# Mutating a minibinder against a phage tail assembly protein

The target is a phage tail assembly protein from Methylobacterium.

Target sequence: MADETPKPAGTVTVSLSQAIPANGQEVSELTFRKPTAMDIIEVGGNPVRIDMNHSDPASTIDFDGRRMSAMMSRLAAVPPSAIARMDTNDWAACAWKLSDFFLPVQRTA

Starting binder sequence: SLDEMLEEILEEMRRLGGYTEENFNKAALKVMRERGIRSLRELVRLGTALMEKYREWVRKNLNQ

Predicted structure:
């Protein structure tokens, strides 16, 4: 009765407008597993930076490019060099898609 | 609607100097905040949906 939960549990998939070479293949989508606390530790911290001070409109949410790229590499199981070759809009799509995993735990408000 | 918001985002991106990832992020956050979106989770979910629509727009209109 393997019900398909669609992909390996908790995964997120993003199609790439420009394929990248990864692990000896050209890939046109990335599938990211669900992160754990160890993933955050290993990339050096939270890849989503949040500025709760609303005095600067441009600083509410920002991505730490190094941490986020390392996170993408870990979660998709591709080398960092593959992530580094991504089209920038593809990178941004992945960053936005993954950000939900890294927001503060809501015990709410 | 998402189509309305995308149009506002594109207009703001043109004002910022072009269709770049950085300009999308700035414009999307600005437009969402003008519409009263304050929850971080809502900002991320809506920004994700808008990025996907923006990528479709780029594919169709910039033929890249």
């Amino acid at each position: 009765m393997a019900d398909e939960t669609p992909k390996p549990a908790g995964t997120v998939t993003v199609s790439l407008s420009q394929a990248i070479p990864a692990n000896g293949q050209e890939v046109s989508e990335l599938t990211f597993r669900k992160p754990t606390a160890m993933d955050i530790i290993e990339v050096g911290g939270n890849p989503v930076r949040i500025d709760m001070n609303h005095s600067d409109p441009a600083s509410t949410i920002d991505f730490d490019g190094r941490r986020m790229s390392a996170m993408m590499s870990r979660l998709a199981a591709v080398p960092p060099s593959a992530i580094a070759r991504m089209d920038t809009n593809d990178w941004a799509a992945c960053a936005w898609k993954l950000s939900d995993f890294f927001l503060p735990v809501q015990r709410t408000a | 609607s998402l189509d309305e918001m995308l149009e506002e985002i594109l207009e703001e991106m043109r004002r910022l100097g072009g269709y770049t990832e950085e300009n999308f992020n700035k414009a999307a956050l600005k437009v969402m905040r003008e519409r009263g979106i304050r929850s971080l989770r809502e900002l991320v979910r809506l920004g994700t949906a808008l990025m996907e629509k923006y990528r479709e727009w780029v594919r169709k209109n910039l033929n890249q």

All binding outcomes here are computed from predicted structures, and nothing is measured.

## 1. Mutant N25Q, Y54F

The pair N25Q and Y54F is predicted to be strongly deleterious relative to the starting binder, our first parent sequence. In the parent, binder Asn25 on helix 2 lies against target Trp96 and hydrogen bonds to it, while binder Tyr54 on helix 3 only grazes target Asn89. Glutamine lengthens the amide side chain, and phenylalanine removes a hydroxyl. Both changes are conservative, yet the mutant cannot be placed reliably on the target, so no new contacts explain the loss. Neither is kept.

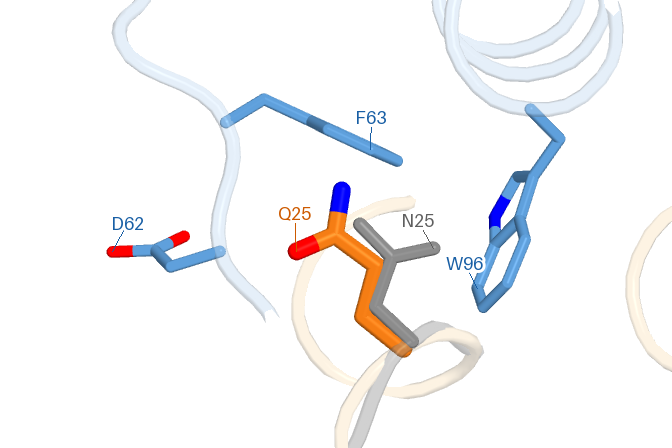
N25Q overlaid on the parent's pose, with the old side chain gray, the new one orange, and target Asp62, Phe63 and Trp96 blue. Here and below, any dashes link polar atoms that lie close in one sampled model; the description keeps to bonds found in a majority of the models.

## 2. Mutant R41F, R55V

With R41F and R55V, the binder is predicted to bind much more weakly. Both helix 3 arginines of the parent combine a salt bridge with backbone hydrogen bonding: Arg41 to target Asp100 and Pro104, and Arg55 to target Asp90 and Ser15. Hydrophobic side chains can do neither, which plausibly explains why no dependable complex emerges. The parent sequence stays.

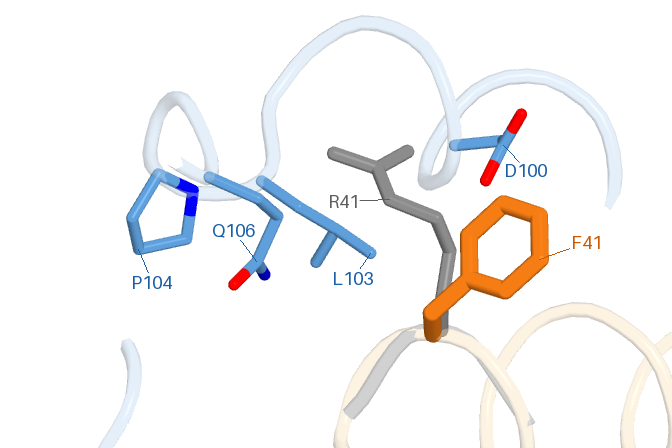
R41F overlaid on the parent's pose, beside target Asp100, Leu103 and Pro104.

## 3. Mutant N25Q, L29F, L40I

Combining N25Q, L29F and L40I is predicted to be highly deleterious. In the parent, Leu29 rests on target Ile61 and Trp96, and Leu40 on target Ile50, Ile61 and Leu103. Their replacements remain hydrophobic but differ in shape, one gaining a ring and the other branching nearer the backbone. A poorer fit is possible, but the binding mode is uncertain and position 25 changes too. All three mutations are dropped.

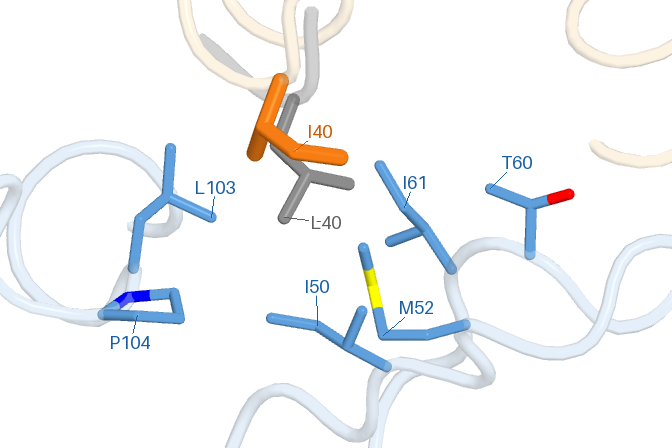
L40I superposed on the parent's pose, among target Ile50, Met52, Ile61 and Leu103.

## 4. Mutant L29F, M51F, Y54H

Predicted binding is far weaker for L29F with M51F and Y54H. Binder Met51 normally fits against target Ala92, Ala93 and Trp96, the same tryptophan that binder Leu29 touches. Two rigid phenyl rings may crowd this area, while histidine alters a binder position that has little contact. Without a credible model of the complex this remains an inference, and the parent sequence is retained.

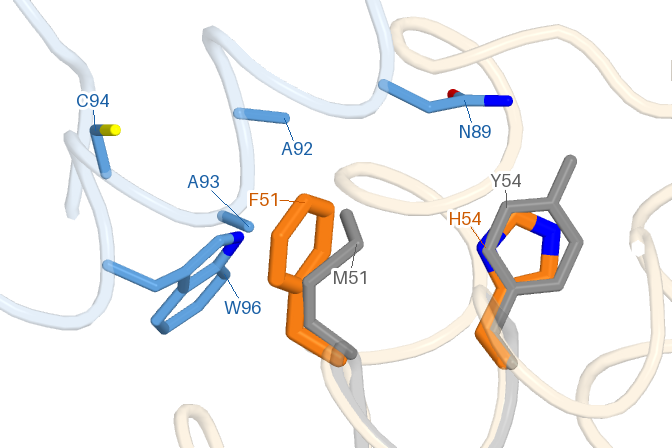
M51F and Y54H overlaid on the parent's pose, near target Asn89, Ala92, Ala93 and Trp96.

## 5. Mutant L29I, R41L

L29I together with R41L is predicted to be very deleterious. Leucine at binder position 41 could still touch target Leu103, but it cannot pair with target Asp100. Isoleucine at binder position 29 reshapes the surface offered to target Ile61 and Trp96. Either could account for the lack of a well-defined binding mode, and neither is carried forward.

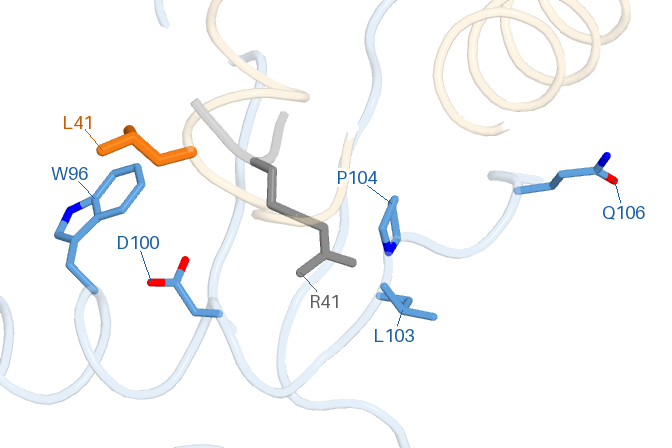
R41L with target Trp96, Asp100, Leu103 and Pro104.

## 6. Mutant L29F, L40I

The double mutant L29F, L40I is predicted to bind far more weakly than the parent sequence. This is mutant 3 with binder Asn25 left intact, and it also fails to dock convincingly, so that loss does not require N25Q. At least one of the two binder leucines around target Ile61 appears sensitive to shape, though we cannot say which. Both leucines stay.

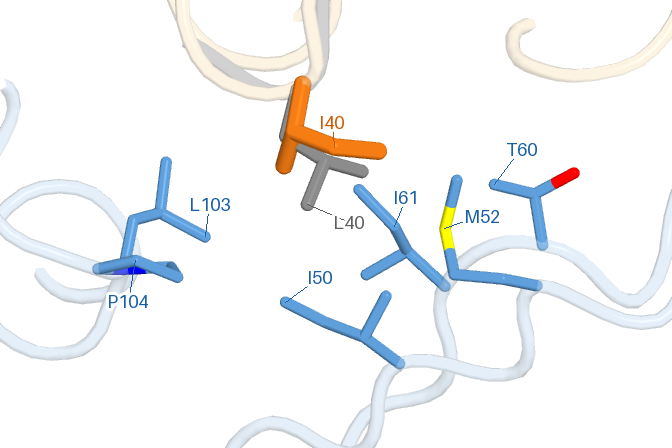
L40I with target Ile50, Met52, Ile61 and Leu103.

## 7. Mutant R33T, R41I, M51P

The set R33T, R41I and M51P is predicted to be severely deleterious. Binder Arg33 hydrogen bonds to target Thr60 and the backbone of Pro57, a reach that threonine probably lacks. R41I removes the charge facing target Asp100. M51P puts proline, which has no backbone amide hydrogen, inside helix 3 and may distort it. No trustworthy complex is obtained, and the parent sequence stands.

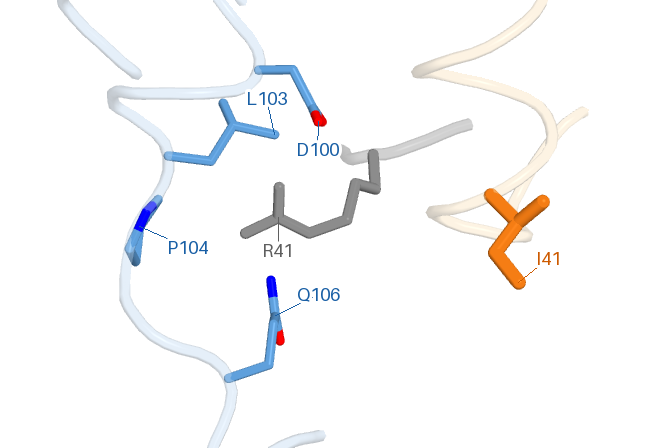
R41I superposed on the parent's pose, near target Asp100, Leu103 and Pro104.

## 8. Mutant E21L, N25L

Introducing E21L and N25L gives much weaker predicted binding. In the parent, Glu21 on helix 2 lies against target Thr88 and Ala92. Two leucines make this face greasier, but the one at binder position 25 cannot reproduce the hydrogen bond to target Trp96. That may matter, although the mutant's placement is too uncertain to tell. It is set aside.

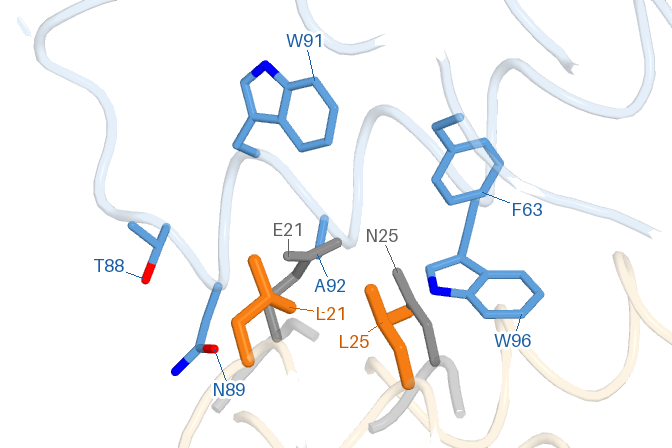
E21L and N25L with target Phe63, Thr88, Trp91, Ala92 and Trp96.

## 9. Mutant R33E, V44S

R33E plus V44S is predicted to be strongly deleterious. Binder Val44 sits against target Ser99, Asp100 and Leu103, and a small polar serine would cover less of that surface. Glutamate at binder position 33 cannot donate the hydrogen bond that arginine gives to the backbone of target Pro57. Both are plausible costs, but there is no reliable complex to inspect. The parent sequence is unchanged.

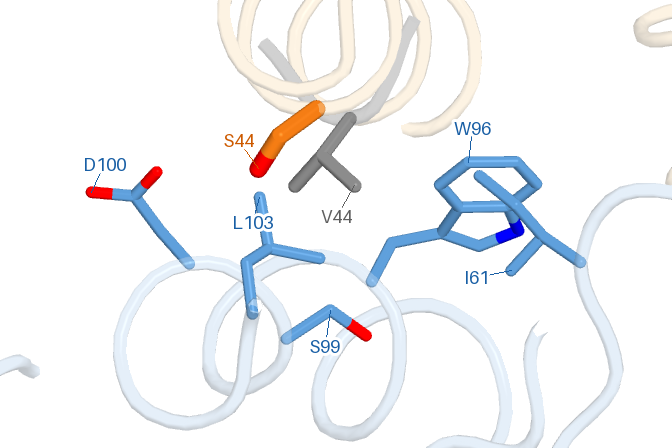
V44S overlaid on the parent's pose, beside target Ser99, Asp100 and Leu103.

## 10. Mutant E21Y, M51H

The pair E21Y and M51H is predicted to be beneficial. Where binder Glu21 touches target Thr88 and Ala92, the new Tyr21 lies against Trp91 and Ala92, and an aromatic ring probably suits these nonpolar neighbours better than a carboxylate. Binder His51 keeps methionine's partners, target Ala92, Ala93 and Trp96, while binder Leu29 loses its contact with Trp96. The contacts point toward the tyrosine, but the two mutations are not tested separately. Both enter the parent sequence.

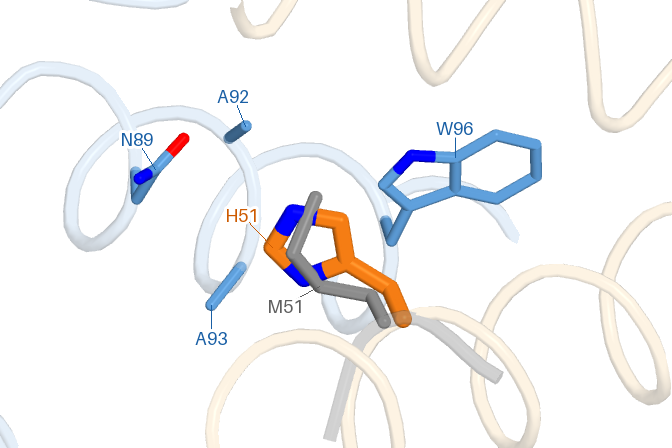
M51H with target Asn89, Ala92, Ala93 and Trp96.

## 11. Mutant E52I, R55E

With E52I and R55E, the binder is predicted to bind much more weakly than its new parent. Binder Glu52 now only brushes target Lys97, but Arg55 still pairs with target Asp90, hydrogen bonds to the Ser15 backbone, and lies along Asn89 and Ala93. Reversing its charge would set an acid beside target Asp90, a likely reason that no clear binding mode survives. Both mutations are discarded.

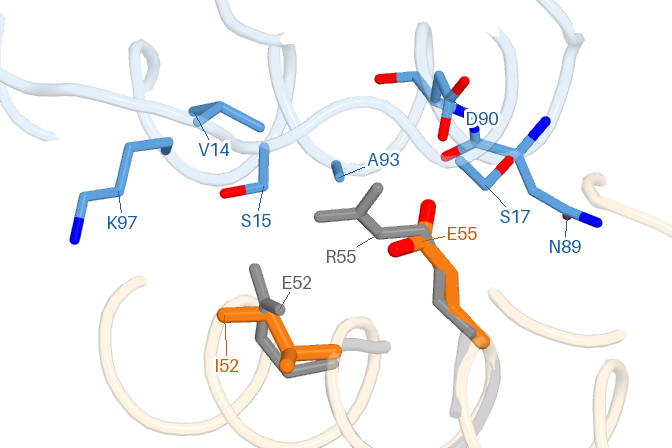
R55E and E52I with target Ser15, Asp90, Ala93 and Lys97.

## 12. Mutant N25Q, R33Y, H51M

The mutant carrying N25Q, R33Y and the reversion H51M is predicted to bind more tightly. Binder Gln25 trades the hydrogen bond to target Trp96 for one to the Ile61 backbone, and touches both Phe63 and Trp96. Binder Arg33, which in this parent only skims target Ser59 and Thr60, becomes a tyrosine resting on Pro57, a common pairing of rings.

The restored binder Met51 adds target Asn89 to histidine's contacts. Elsewhere, binder Tyr21 gains target Thr88, and binder Leu29 regains target Trp96. Credit cannot be divided, but glutamine at position 25 is evidently tolerated here, despite mutants 1 and 3. This becomes the parent sequence.

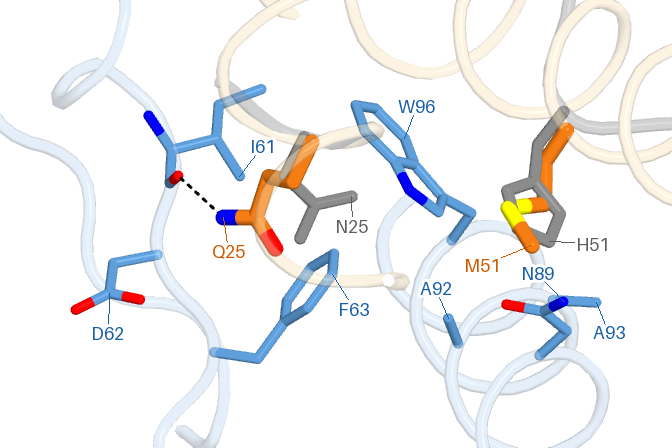
H51M and N25Q with target Ile61, Phe63, Asn89, Ala92, Ala93 and Trp96.

## 13. Mutant Q25N, L40E

Combining the reversion Q25N with L40E is predicted to be beneficial. Binder Asn25 recovers its hydrogen bond to target Trp96 and gives up Ile61 and Phe63. Binder Glu40 keeps the contacts that leucine makes in this parent, with target Ile50, Met52 and Pro104, and adds a salt bridge to Arg107. Its methylenes seem to supply the packing while its tip meets the charge.

Binder Leu43 also settles against target Met52, Thr60 and Ile61, whereas binder Phe24 leaves target Trp96 and binder Met51 leaves target Asn89. The salt bridge is thus only one candidate explanation. Both mutations are carried forward.

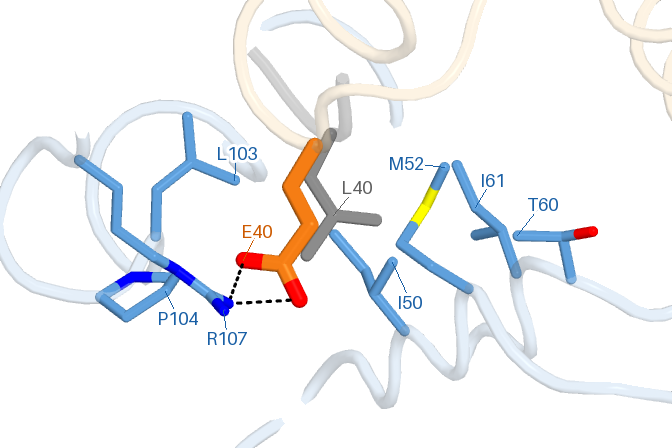
L40E with target Ile50, Met52, Pro104 and Arg107.

## 14. Mutant R38I, V58Q

R38I with V58Q is predicted to be highly deleterious. Before and after mutation, binder loop position 38 hardly reaches target Met52, and binder position 58 on helix 3 hardly reaches target Asn89, so the local contacts do not explain the result. The effect may be indirect: binder Tyr21, Leu29 and Leu43 lose contact with target Trp91, Trp96 and Ile61, respectively. Binder Thr48 gains packing against target Trp96 and binder Glu52 a salt bridge to target Lys97, apparently without compensating. The parent sequence stays.

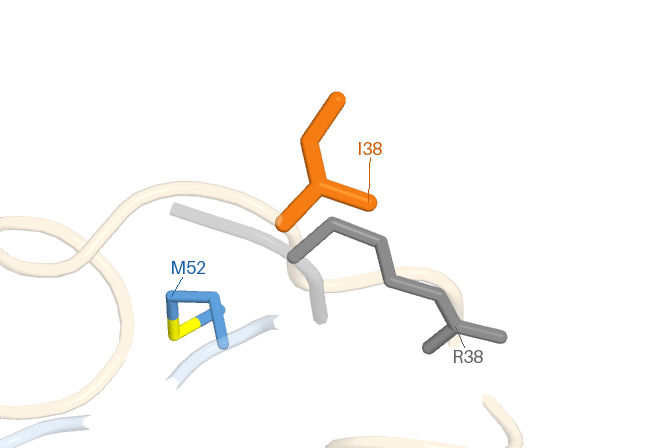
R38I beside target Met52.

## 15. Mutant L29F, G47Y

Far weaker binding is predicted for L29F with G47Y. Binder Leu29 now nestles among target Ala58, Thr60, Ile61 and Trp96, and binder Gly47 on helix 3 just approaches that tryptophan. Having no side chain, glycine may leave room for the indole, which two added rings could crowd. The mutant has no dependable docking and is not kept. Every mutant containing L29F fares badly, though none tests it alone.

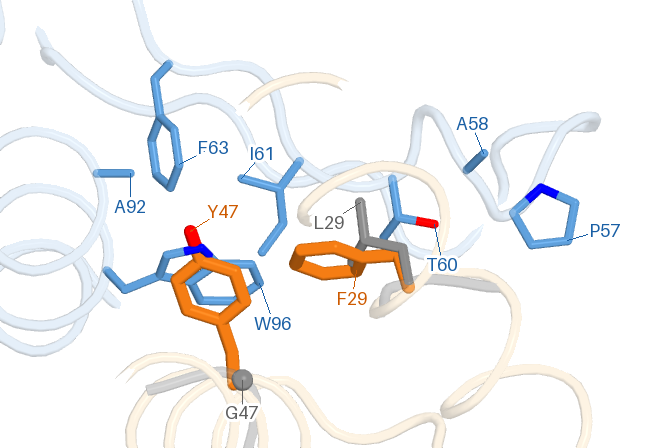
L29F and G47Y overlaid on the parent's pose, near target Ala58, Thr60, Ile61 and Trp96.

## 16. Mutant R38W, E52Q, R55F

Together, R38W, E52Q and R55F are predicted to be severely deleterious. Binder Arg38 and Glu52 make only glancing contacts, with target Met52 and Ala93 respectively. The clearest chemical loss is at binder position 55, where phenylalanine can neither pair with target Asp90 nor hydrogen bond to the Ser15 backbone. The complex is too uncertain to confirm this, and mutant 14 warns against dismissing peripheral changes. None of the three is retained.

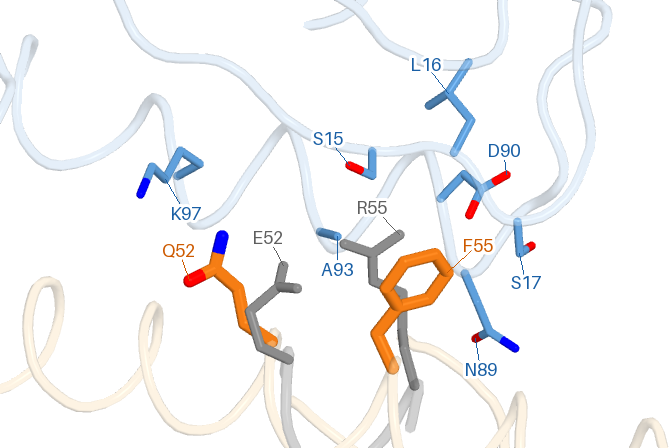
R55F and E52Q with target Ser15, Asn89, Asp90, Ala93 and Lys97.

## 17. Mutant L43Y, G47D

The L43Y, G47D mutant is predicted to bind much more weakly. Binder Leu43 fits against target Met52, Thr60 and Ile61, where tyrosine may be too bulky. Aspartate at binder position 47 would bring both volume and a potentially buried charge next to target Trp96. Crowding would agree with mutant 15, but again no convincing complex forms. The parent sequence is kept.

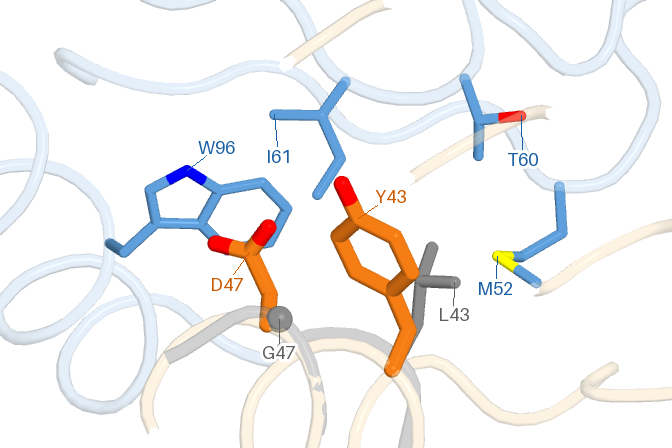
L43Y and G47D superposed on the parent's pose, with target Met52, Thr60, Ile61 and Trp96.

## 18. Mutant E40P, L43M

E40P plus L43M is predicted to be neutral. Flexible Met43 in the binder keeps leucine's contacts with target Met52, Thr60 and Ile61. Binder Pro40 still touches target Ile50 and Met52, and is probably tolerated because it sits at the start of helix 3, where proline costs little. It loses target Pro104 and the Arg107 salt bridge, and the bridge from binder Arg45 to target Asp100 also disappears. Neither charge pair therefore seems essential in this setting. With no clear gain, the parent sequence stays.

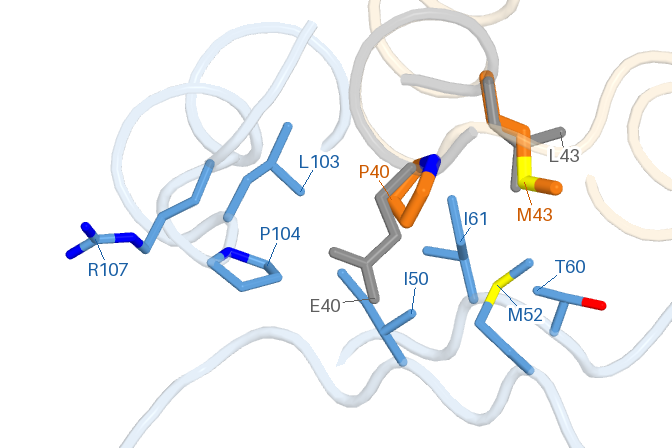
E40P and L43M with target Ile50, Met52, Thr60, Ile61, Pro104 and Arg107.

## 19. Mutant N25F, V44T

The combination of N25F and V44T is predicted to be strongly deleterious. Phenylalanine at binder position 25 adds bulk and cannot hydrogen bond as asparagine and glutamine do. Threonine at binder position 44 keeps valine's shape but brings a hydroxyl to the contact with target Ser99, Asp100 and Leu103. Either may explain why the mutant finds no reliable position on the target, and both are dropped.

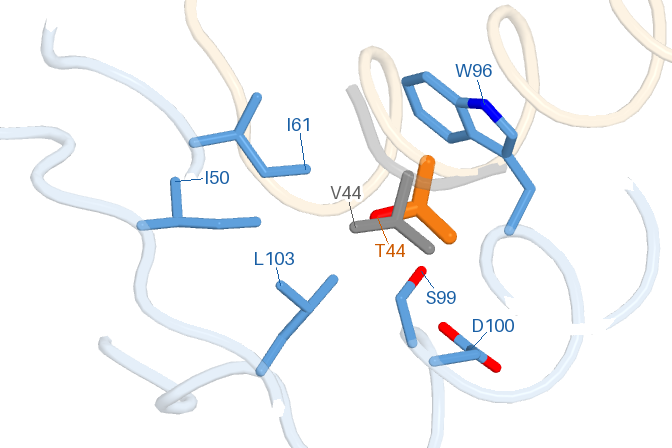
V44T with target Trp96, Ser99, Asp100 and Leu103.

## The resulting design and what the target wants

Mutant 13 is the best design overall and is predicted to bind far more tightly than the starting binder, with a confidently modelled interface. Its net mutations are E21Y, R33Y and L40E, since positions 25 and 51 return to their original residues.

Final binder sequence: SLDEMLEEILEEMRRLGGYTYENFNKAALKVMYERGIRSERELVRLGTALMEKYREWVRKNLNQ

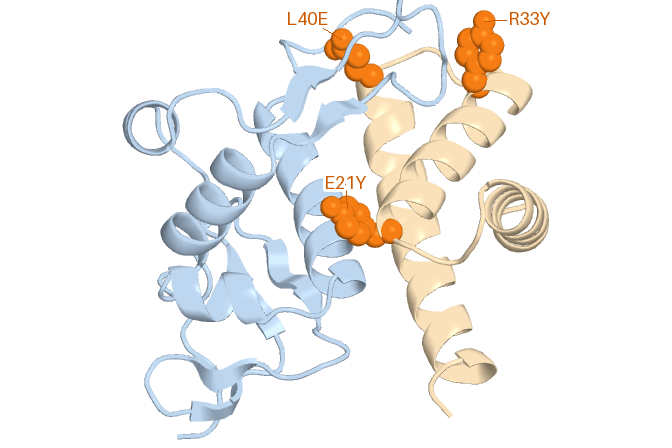
The final complex, with the target pale blue, the binder pale orange, and the side chains changed by E21Y, R33Y and L40E as orange spheres.

The predictions favor a binder whose helices 2 and 3 surround target Trp96 and the nearby Ile61 and Leu103 with modestly sized side chains. On the binder, that means a hydrogen-bonding amide at 25, leucine at 29, leucine or methionine at 43, valine at 44, glycine at 47, and methionine or histidine at 51. Binder Thr48, never mutated, adds a hydrogen bond to the backbone of target Trp96.

Around this core, the favored designs place tyrosine at binder position 21 against target Trp91 and Ala92, and at 33 against target Pro57. They keep binder Arg55 for target Asp90 and Ser15. They also keep binder Arg41, although in the final model it only lies against target Leu103, while binder Arg45 pairs with target Asp100. Binder position 40 covers target Ile50 and Met52, with glutamate offering an apparently optional bridge to Arg107.

The predictions disfavor mutants that put large rings at binder positions 29, 43, 47 or 51, hydrophobic residues at 25, polar residues at 44, aspartate at 47 or proline in the middle of helix 3, as well as those that replace Arg38, Arg41 or Arg55. Because every mutant changes several residues, these preferences are inferred from combinations, and a mutation found in a poor combination may still be tolerated in another.